# Substitutions in a minibinder against an Acaryochloris DUF2262 protein

The target is a DUF2262 domain-containing protein from Acaryochloris.

Target sequence: MDHDFLSEITRDGEDGIITIEYEGHTIDIRLISDGQPFGMALQLATEIIEQLPEYDVVAKNIIVNDLCDIYNNGWNEYDEVQADGSLKSVSHPPLTTTEFEQKFFLAGVNITGNTVVELFYDNSGLFWGHAVLVQSLNGSDFNTARAELLG

Starting minibinder: QSKIERVLEAFEEKLEEIEDAEEPEYRLFIQREDDGTAKLHVQFVYYDKKNNRSQPAILVIVFEADNDDEAKEIAKALLEAIEER

Structure prediction before any mutation:
């Protein structure tokens, strides 16, 4: 993979944004220096971008492992309150791990210094507008990363 | 002042910061827990044409309830407060 994105970084003070095309849509990779030289975040971001499909697979596996059972045992059944105050009961059948995984789409990446990688996922409304985050605190090493609902 | 009023006031302050904001939408979801408690998830959907023109912005706030009846009462009070504003 070439480094053409290095010539098109948008700077914002100490920080930066790299905009890339990924799987038919545009995503932003935000580089947050956090008091370190910009090159630290840039180096980590470069590593992530060059193998983004592989990191995406890793992150989706983490999402499935951490959240699929949670969805199937609580978030797939709910009451939605209508404007008139009445309740509409909703019950969705459980999803297989494959079906669940297919609802997730990488929406953005934050890189902080050379230590934090955060992958943000759209989840097709499975979690009622809560976004899903996969966070590594060990740079590109996702071995201890977990998935969490935001909000 | 109730938590409902504080939440709505905070959201209205956020909307006032947005030029040409469209009318927001609200969606309310009651999630029941195994121990009999419940959570009311309140989703605020709005458009920030200046920063997010093609996609809506979403803010979700959670109200915890001791039981299903309390969650329903919180939802009713929230809808009434929204209508009054």
């Amino acid at each position: 993979m070439d480094h053409d994105f290095l010539s098109e970084i948008t700077r914002d003070g100490e920080d930066g944004i790299i905009t890339i095309e990924y799987e038919g849509h545009t995503i932003d990779i935000r580089l947050i220096s956090d008091g370190q030289p910009f090159g630290m975040a840039l180096q980590l971001a470069t590593e992530i971008i060059e193998q983004l499909p592989e990191y995406d697979v890793v992150a989706k596996n983490i999402i499935v492992n951490d959240l699929c059972d949670i969805y199937n045992n609580g978030w797939n059944e709910y009451d939605e309150v209508q404007a008139d105050g009445s309740l509409k009961s909703v019950s969705h059948p459980p999803l297989t791990t494959t079906e669940f995984e297919q609802k997730f789409f990488l929406a953005g990446v934050n890189i902080t210094g050379n230590t934090v990688v955060e992958l943000f996922y759209d989840n097709s409304g499975l979690f009622w507008g809560h976004a899903v985050l996969v966070q590594s605190l060990n740079g590109s090493d996702f071995n201890t990363a977990r998935a969490e609902l935001l909000g | 002042q109730s938590k409902i009023e504080r939440v709505l006031e905070a959201f209205e302050e956020k909307l006032e910061e947005i030029e040409d904001a469209e009318e927001p939408e609200y969606r309310l979801f009651i999630q029941r827990e195994d121990d009999g408690t419940a959570k009311l998830h309140v989703q605020f959907v709005y458009y920030d044409k200046k920063n997010n023109r093609s996609q809506p912005a979403i803010l979700v706030i959670v109200f915890e309830a001791d039981n299903d009846d309390e969650a329903k009462e919180i939802a009713k009070a929230l809808l009434e407060a929204i209508e009054e504003r």

All structures and binding changes here are computed, not measured.

## 1. R27A/F29V

In the starting design, our first template, binder Arg27 forms a salt bridge with target Glu80, while neighbouring Phe29 packs on target Tyr78, Glu80 and Trp128. R27A/F29V is predicted to leave the interaction essentially unchanged.

Both positions lose Glu80, but Val29 keeps the aromatic partners and binder Ile30 gains target Leu87. The Glu80 contacts appear dispensable in this combination.

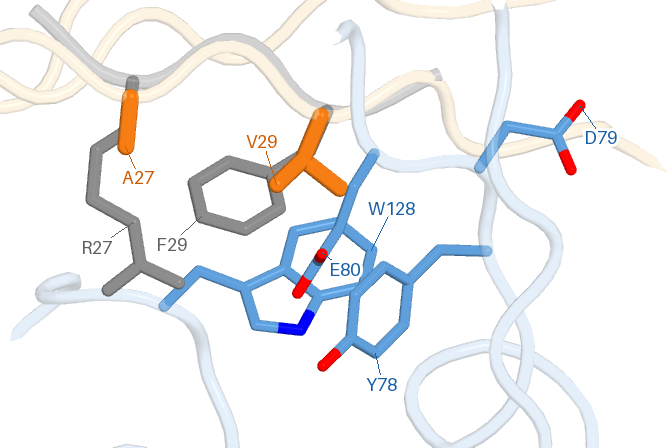
R27A/F29V near target Tyr78, Asp79, Glu80 and Trp128, with old side chains gray, new ones orange and target residues blue. Dashes in these pictures mark polar contacts in a single prediction; the text follows the consensus of the predictions, so the two can differ.

## 2. K72R

Lys72, on the binder's second helix, rests against target Leu87. For K72R, the computed verdict is no real difference.

Arginine keeps this contact, probably because both side chains offer leucine a hydrocarbon stem ending in a positive charge.

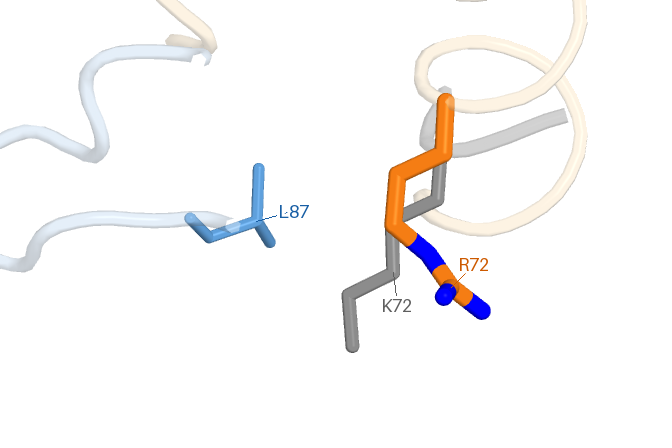
K72R beside target Leu87.

## 3. I30N

Ile30, in the binder's first strand, makes a backbone hydrogen bond with target Asp79 and packs on target Val81. The prediction classes I30N as affinity-reducing.

Asn30 preserves the backbone bond but leans on Asp79 instead of Val81, and binder Phe29 loses target Glu80. A polar amide is probably a poor replacement for the hydrophobic cover over valine.

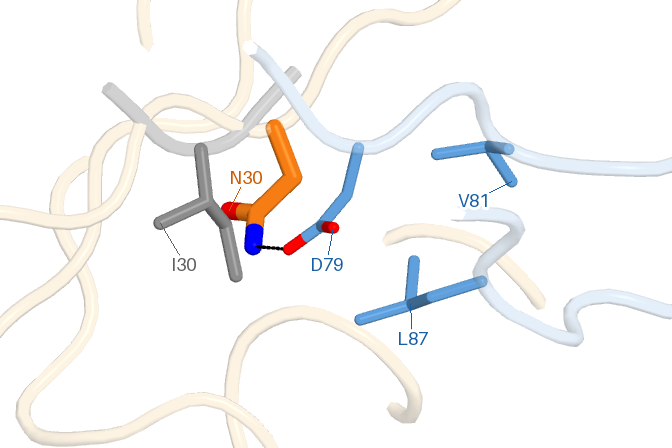
I30N with target Asp79, Val81 and Leu87.

## 4. I58K/K72E

Ile58, in the binder's third strand, touches target Gly129, and binder Lys72 touches target Leu87. With I58K/K72E, the candidate is expected to bind about as tightly as the template.

Lys58 finds no steady partner, while Glu72 stays on Leu87. Unless the effects cancel, neither the contact at 58 nor the sign of the charge at 72 matters much.

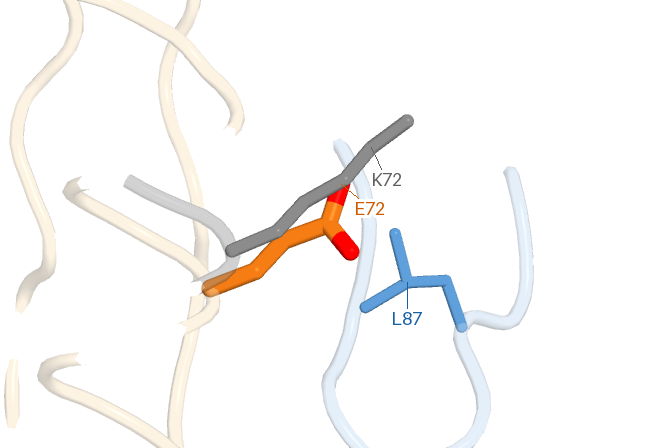
K72E beside target Leu87.

## 5. I30R

I30R replaces the binder isoleucine that covers target Val81 and pairs its backbone with target Asp79. It makes predicted binding weaker.

Arg30 keeps the backbone bond and adds a salt bridge to Asp79, but leaves Val81. Binder Phe29, Lys72 and Ala75 also lose target Glu80, Leu87 and Val81, respectively. The new charge pair apparently cannot repay the lost packing.

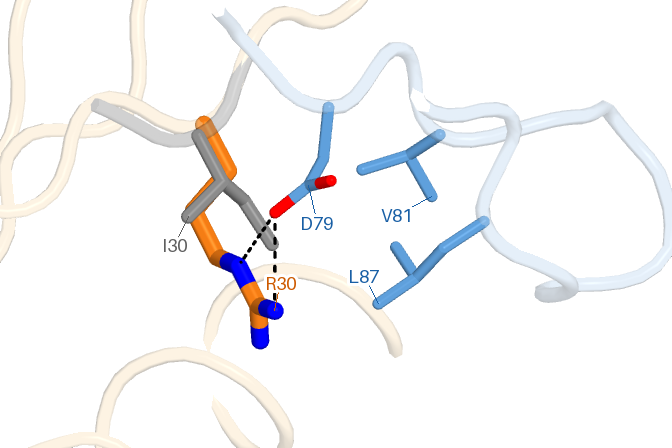
I30R with target Asp79, Val81 and Leu87.

## 6. H41L/Q43V

In the binder's second strand, His41 packs on target Trp75 and Trp128 and hydrogen-bonds to target His130. Binder Gln43 bonds to the Trp128 backbone. H41L/Q43V weakens the modelled interaction.

Leu41 retains the tryptophans and Val43 touches His130, but neither side chain can hydrogen-bond. The pose shifts: binder Gln31, Gln55 and Ile58 reach the target's Gly74 backbone, Phe120 and His130, respectively, while binder Val60 leaves target Gly129. The missing hydrogen bonds plausibly explain the loss, though the two substitutions cannot be separated.

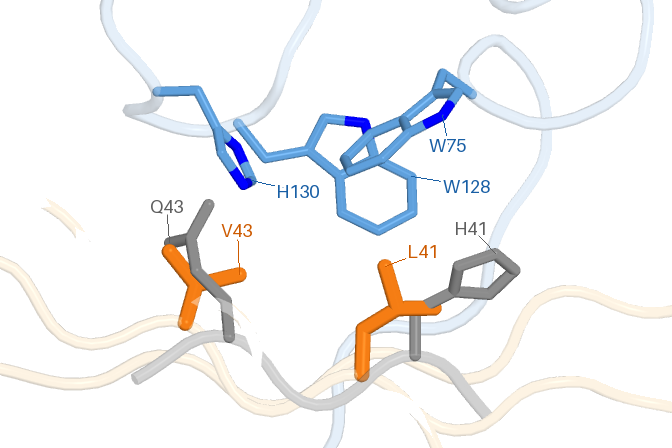
H41L/Q43V with target Trp75, Trp128 and His130, the old binder laid onto the new pose.

## 7. K72Q

K72Q exchanges the binder lysine lying against target Leu87 for glutamine. The computed verdict is an improvement, and this candidate becomes the template.

Gln72 still packs on Leu87, so the contacts alone do not explain the gain. A long, uncharged side chain may sit more comfortably beside leucine than lysine, arginine or glutamate does.

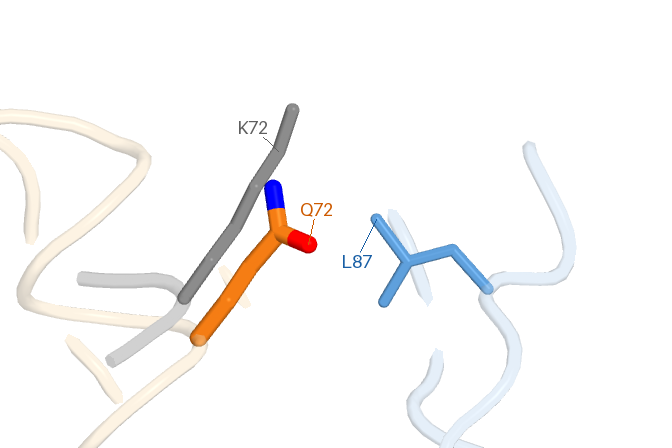
K72Q beside target Leu87.

## 8. F29I/Q72N

Binder Phe29 spans target Tyr78, Glu80 and Trp128, and binder Gln72 meets target Leu87. F29I/Q72N is predicted to reduce affinity.

Ile29 loses Glu80, and Asn72 only grazes Leu87. New contacts from binder His41 to target His130 and binder Gln43 to Trp128 do not compensate, nor does a salt bridge from binder Arg53 to target Asp122. Asparagine may be too short, although Ile29 could share responsibility.

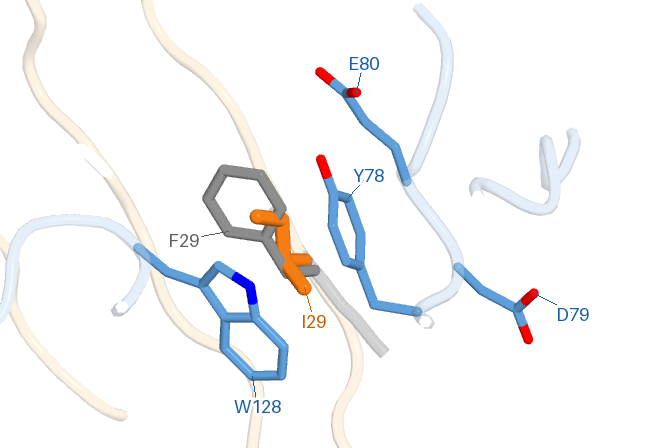
F29I with target Tyr78, Asp79, Glu80 and Trp128.

## 9. Q31N/V60I

Binder Gln31 lies against target Trp75 and Trp128, while binder Val60 covers target Gly129 and His130. With Q31N/V60I, the candidate is expected to bind more loosely.

Asn31 loses Trp75, Ile60 adds Trp128, and the salt bridge from binder Arg32 to target Asp79 disappears. Binder Gln72 and Lys76 gain target Gly85. Shortening one side chain while enlarging the other may upset the fit around the tryptophans.

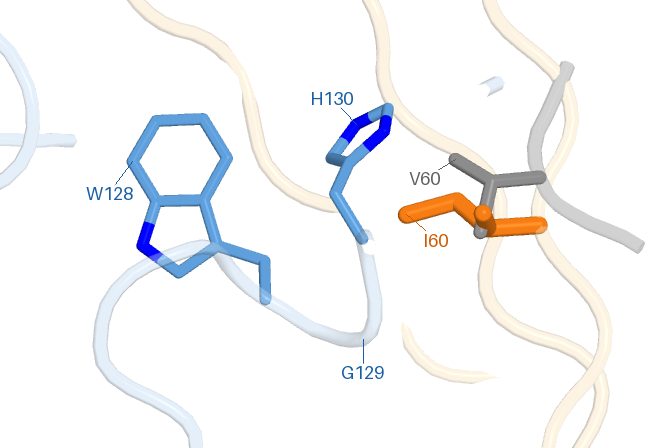
V60I with target Trp128, Gly129 and His130.

## 10. F29K/H41W

Binder Phe29 contacts target Tyr78, Glu80 and Trp128; binder His41 contacts target Trp75 and Trp128 and bonds to His130. F29K/H41W makes computed binding weaker.

Lys29 keeps only the aromatic partners, and Trp41 packs on His130 without the hydrogen bond. Binder Ile58 gains target Gly129, but binder Arg27 loses its salt bridge and Gln31 loses Trp75. Either a charge among aromatic rings or the bulky indole could be responsible.

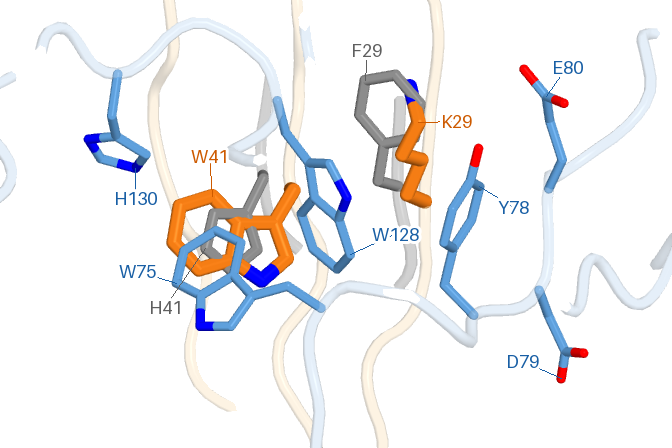
F29K/H41W with target Trp75, Tyr78, Asp79, Glu80, Trp128 and His130.

## 11. F29Y

F29Y adds a hydroxyl to the binder ring that touches target Tyr78, Glu80 and Trp128. It is predicted to weaken the interaction.

Tyr29 retains these partners, binder His41 gains packing on target His130, and binder Gln72 and Lys76 reach target Gly85. However, binder Arg27 loses its salt bridge with Glu80. The hydroxyl may disturb this corner, but since the first candidate tolerated losing that bridge, the explanation is incomplete.

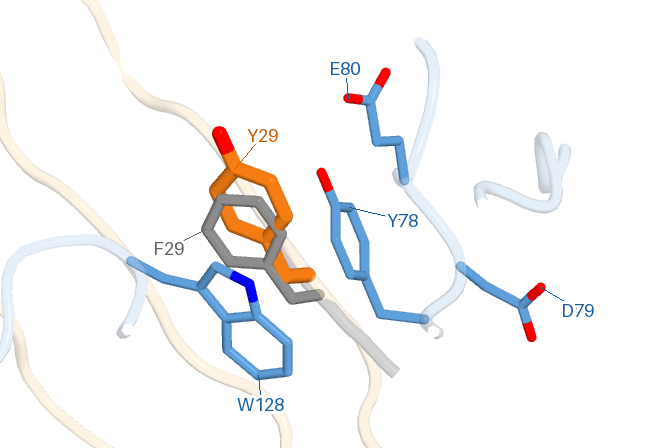
F29Y with target Tyr78, Asp79, Glu80 and Trp128.

## 12. L28I/I30N

Binder Leu28 and Ile30 both pack on target Val81, and their backbones bond to target Val81 and Asp79, respectively. For L28I/I30N, the computed verdict is worse.

Ile28 preserves leucine's contacts, whereas Asn30 keeps only its backbone bond. Since I30N alone was also unfavourable, uncovering Val81 is the likely cause.

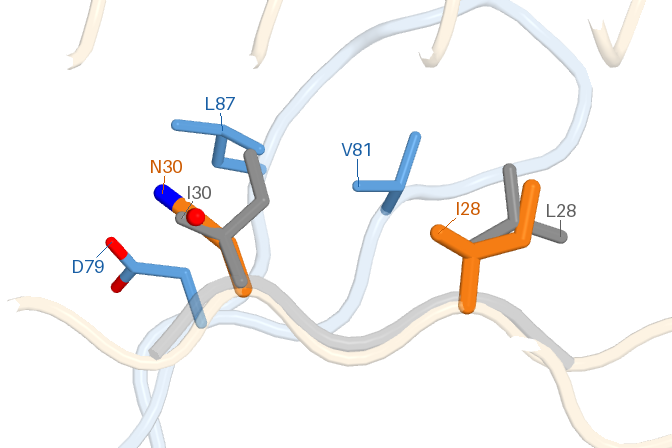
L28I/I30N with target Asp79, Val81 and Leu87.

## 13. R27S/L40K

Binder Arg27 pairs with target Glu80, and Leu40, in the binder's second strand, only brushes target Val81. The prediction classes R27S/L40K as strongly affinity-reducing.

The complex has no reliable modelled arrangement, so new contacts cannot be assigned. Removing Arg27 was tolerated in the first candidate, which casts suspicion on Lys40. A charge replacing leucine might disrupt the binder's own packing, but this remains conjecture.

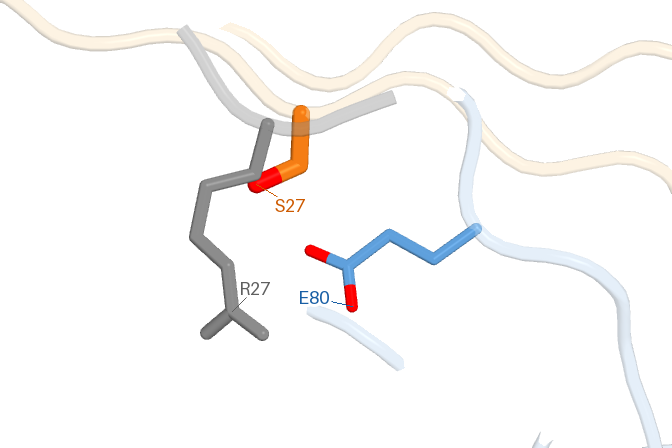
R27S with target Glu80.

## 14. V7A/L28F

Val7, in the binder's first helix, has no steady target contact. Binder Leu28 packs on target Val81 and bonds to its backbone. With V7A/L28F, the candidate is expected to bind more tightly, and it becomes the template.

Phe28 keeps both interactions, and Ala7 stays off the target. Binder His41 and Ile58 gain packing on target His130 and Gly129, and binder Gln72 bonds to the target's Gly85 backbone. Binder Phe29 and Gln31 lose target Glu80 and Trp75, respectively. The ring may cover Val81 better, perhaps with alanine making room within the binder, but neither substitution is tested alone.

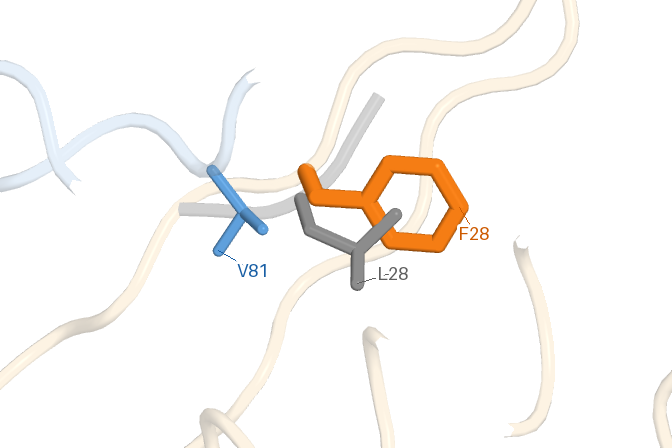
L28F beside target Val81.

## 15. F29S/I30M

Binder Phe29 now packs on target Tyr78 and Trp128, while binder Ile30 covers target Val81 and bonds to the Asp79 backbone. F29S/I30M makes predicted binding much weaker.

Both positions keep their partners, Met30 adds target Leu87, and binder Gln43 packs on Trp128. Binder Gln72 and Lys76, however, lose target Gly85. Serine probably offers the aromatic rings too little nonpolar surface, and flexible methionine may also contribute.

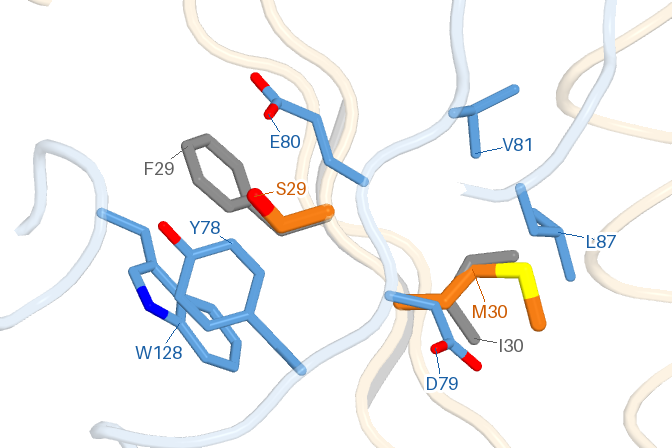
F29S/I30M with target Tyr78, Asp79, Glu80, Val81, Leu87 and Trp128.

## 16. H41F/K76Q

Binder His41 packs on target Trp75, Trp128 and His130, hydrogen-bonding to the last. Lys76, on the binder's second helix, touches target Gly85. H41F/K76Q greatly weakens the modelled interaction.

Phe41 keeps the packing but cannot make the bond. Gln76 scarcely reaches Gly85, binder Gln72 loses its bond there, and binder Leu79 leaves target Ala83. Binder Phe29 gains target Glu80, and binder Gln31 bonds to the target's Gly74 backbone. The cost plausibly reflects both the missing histidine bond and a loosened helix.

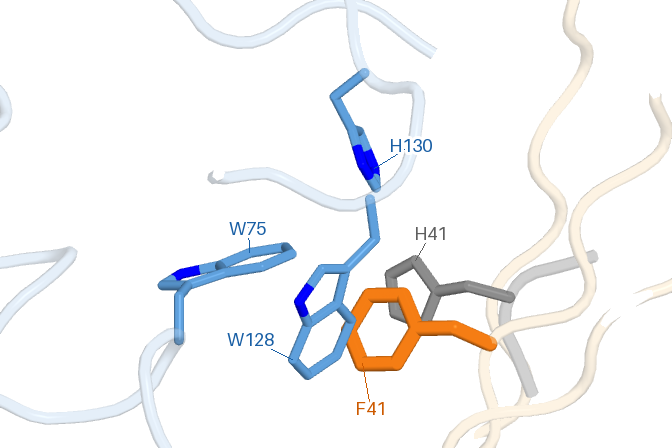
H41F with target Trp75, Trp128 and His130.

## 17. Q43R/D68Q

Binder Gln43 bonds to the backbone of target Trp128. Asp68, on the binder's second helix, has no steady contact, though in the starting design it lay near the like-charged target Asp79. For Q43R/D68Q, the computed verdict is better, and this candidate becomes the template.

Arg43 trades the hydrogen bond for packing on target Trp128 and Gly129. Gln68 bonds to Asp79 and packs on target Leu87. Arginine suits an aromatic neighbour, and a neutral amide can donate a hydrogen bond where aspartate would be repelled. Either or both may supply the gain.

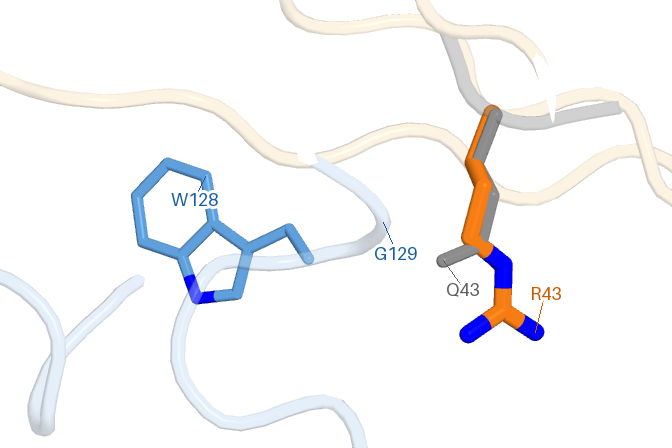
Q43R with target Trp128 and Gly129.

## 18. Q1P/F29Y

Gln1, at the binder's N-terminus, has no steady target contact; binder Phe29 lies on target Tyr78 and Trp128. Q1P/F29Y is predicted to be affinity-neutral.

Pro1 stays off the target, and Tyr29 keeps both aromatic partners. Unlike in candidate 11, binder Arg27 retains its salt bridge. Tolerance of the hydroxyl seems to depend on the surrounding sequence.

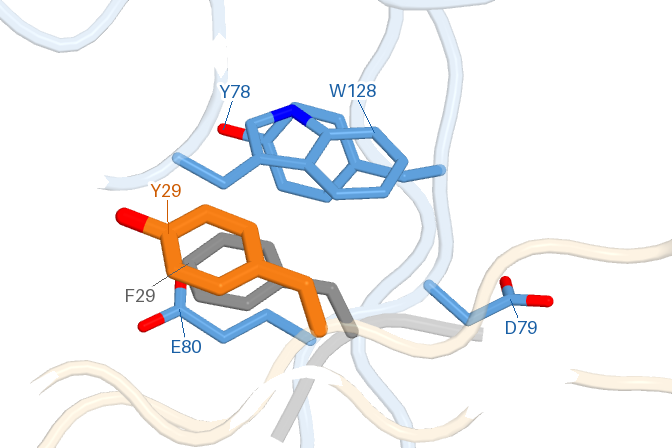
F29Y with target Tyr78, Asp79, Glu80 and Trp128.

## 19. R27K/F29W

Binder Arg27 forms the salt bridge to target Glu80, and binder Phe29 meets target Tyr78 and Trp128. With R27K/F29W, the candidate is expected to bind far more loosely.

Both new residues keep these contacts and binder Ile30 gains target Leu87, but binder Arg43 loses Trp128. The larger indole may crowd out arginine, although the contacts do not fully explain so large a loss.

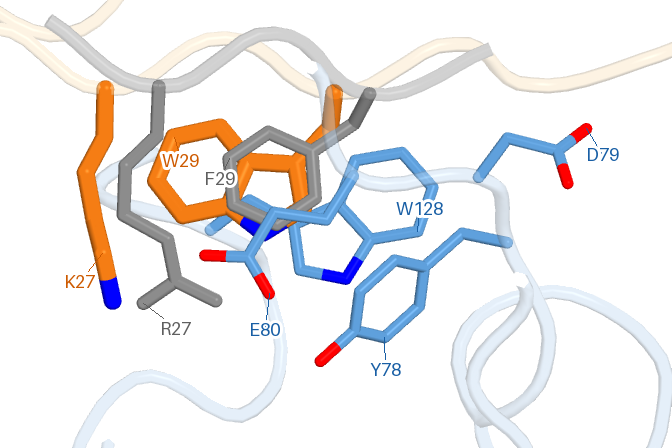
R27K/F29W with target Tyr78, Asp79, Glu80 and Trp128.

## What the predictions favor

The best design is candidate 17, carrying V7A/L28F/Q43R/D68Q/K72Q. Its modelled interface is confident, and its predicted binding is far better than that of the starting design.

Final sequence: QSKIERALEAFEEKLEEIEDAEEPEYRFFIQREDDGTAKLHVRFVYYDKKNNRSQPAILVIVFEADNQDEAQEIAKALLEAIEER

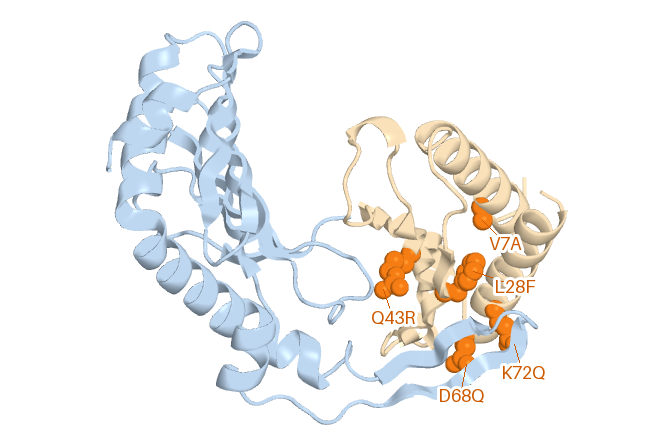
The final complex, with the target pale blue, the binder pale orange and side chains that differ from the start as orange spheres.

The predictions favor a binder strand that pairs through positions 28 and 30 with the backbone of target Val81 and Asp79. These positions should cover Val81 with hydrophobic side chains, here phenylalanine and isoleucine, supported by binder Ala75. Asparagine and arginine at 30 are disfavored, even when a salt bridge results.

Around target Trp128, the favored binder residues are Phe29, Gln31, His41 and Arg43, with Ile58 and Val60 over the adjoining target loop. Phenylalanine is the most dependable choice at 29: valine and tyrosine are each tolerated in one setting, while candidates with isoleucine, lysine, serine or tryptophan fare worse. His41 combines aromatic packing with a hydrogen bond to target His130, and every candidate replacing it loses predicted affinity, though always alongside another substitution.

On the second helix, the predictions favor long, neutral glutamines at 68 and 72, which pack on target Leu87 and bond to target Asp79 and Gly85, respectively. Binder Lys76 and Leu79 complete this edge against target Gly85 and Ala83. The salt bridge from binder Arg27 appears less essential. Avoid trading hydrophobic cover for a charge pair, and treat a charge at binder position 40 or extra bulk at 29 and 41 with caution.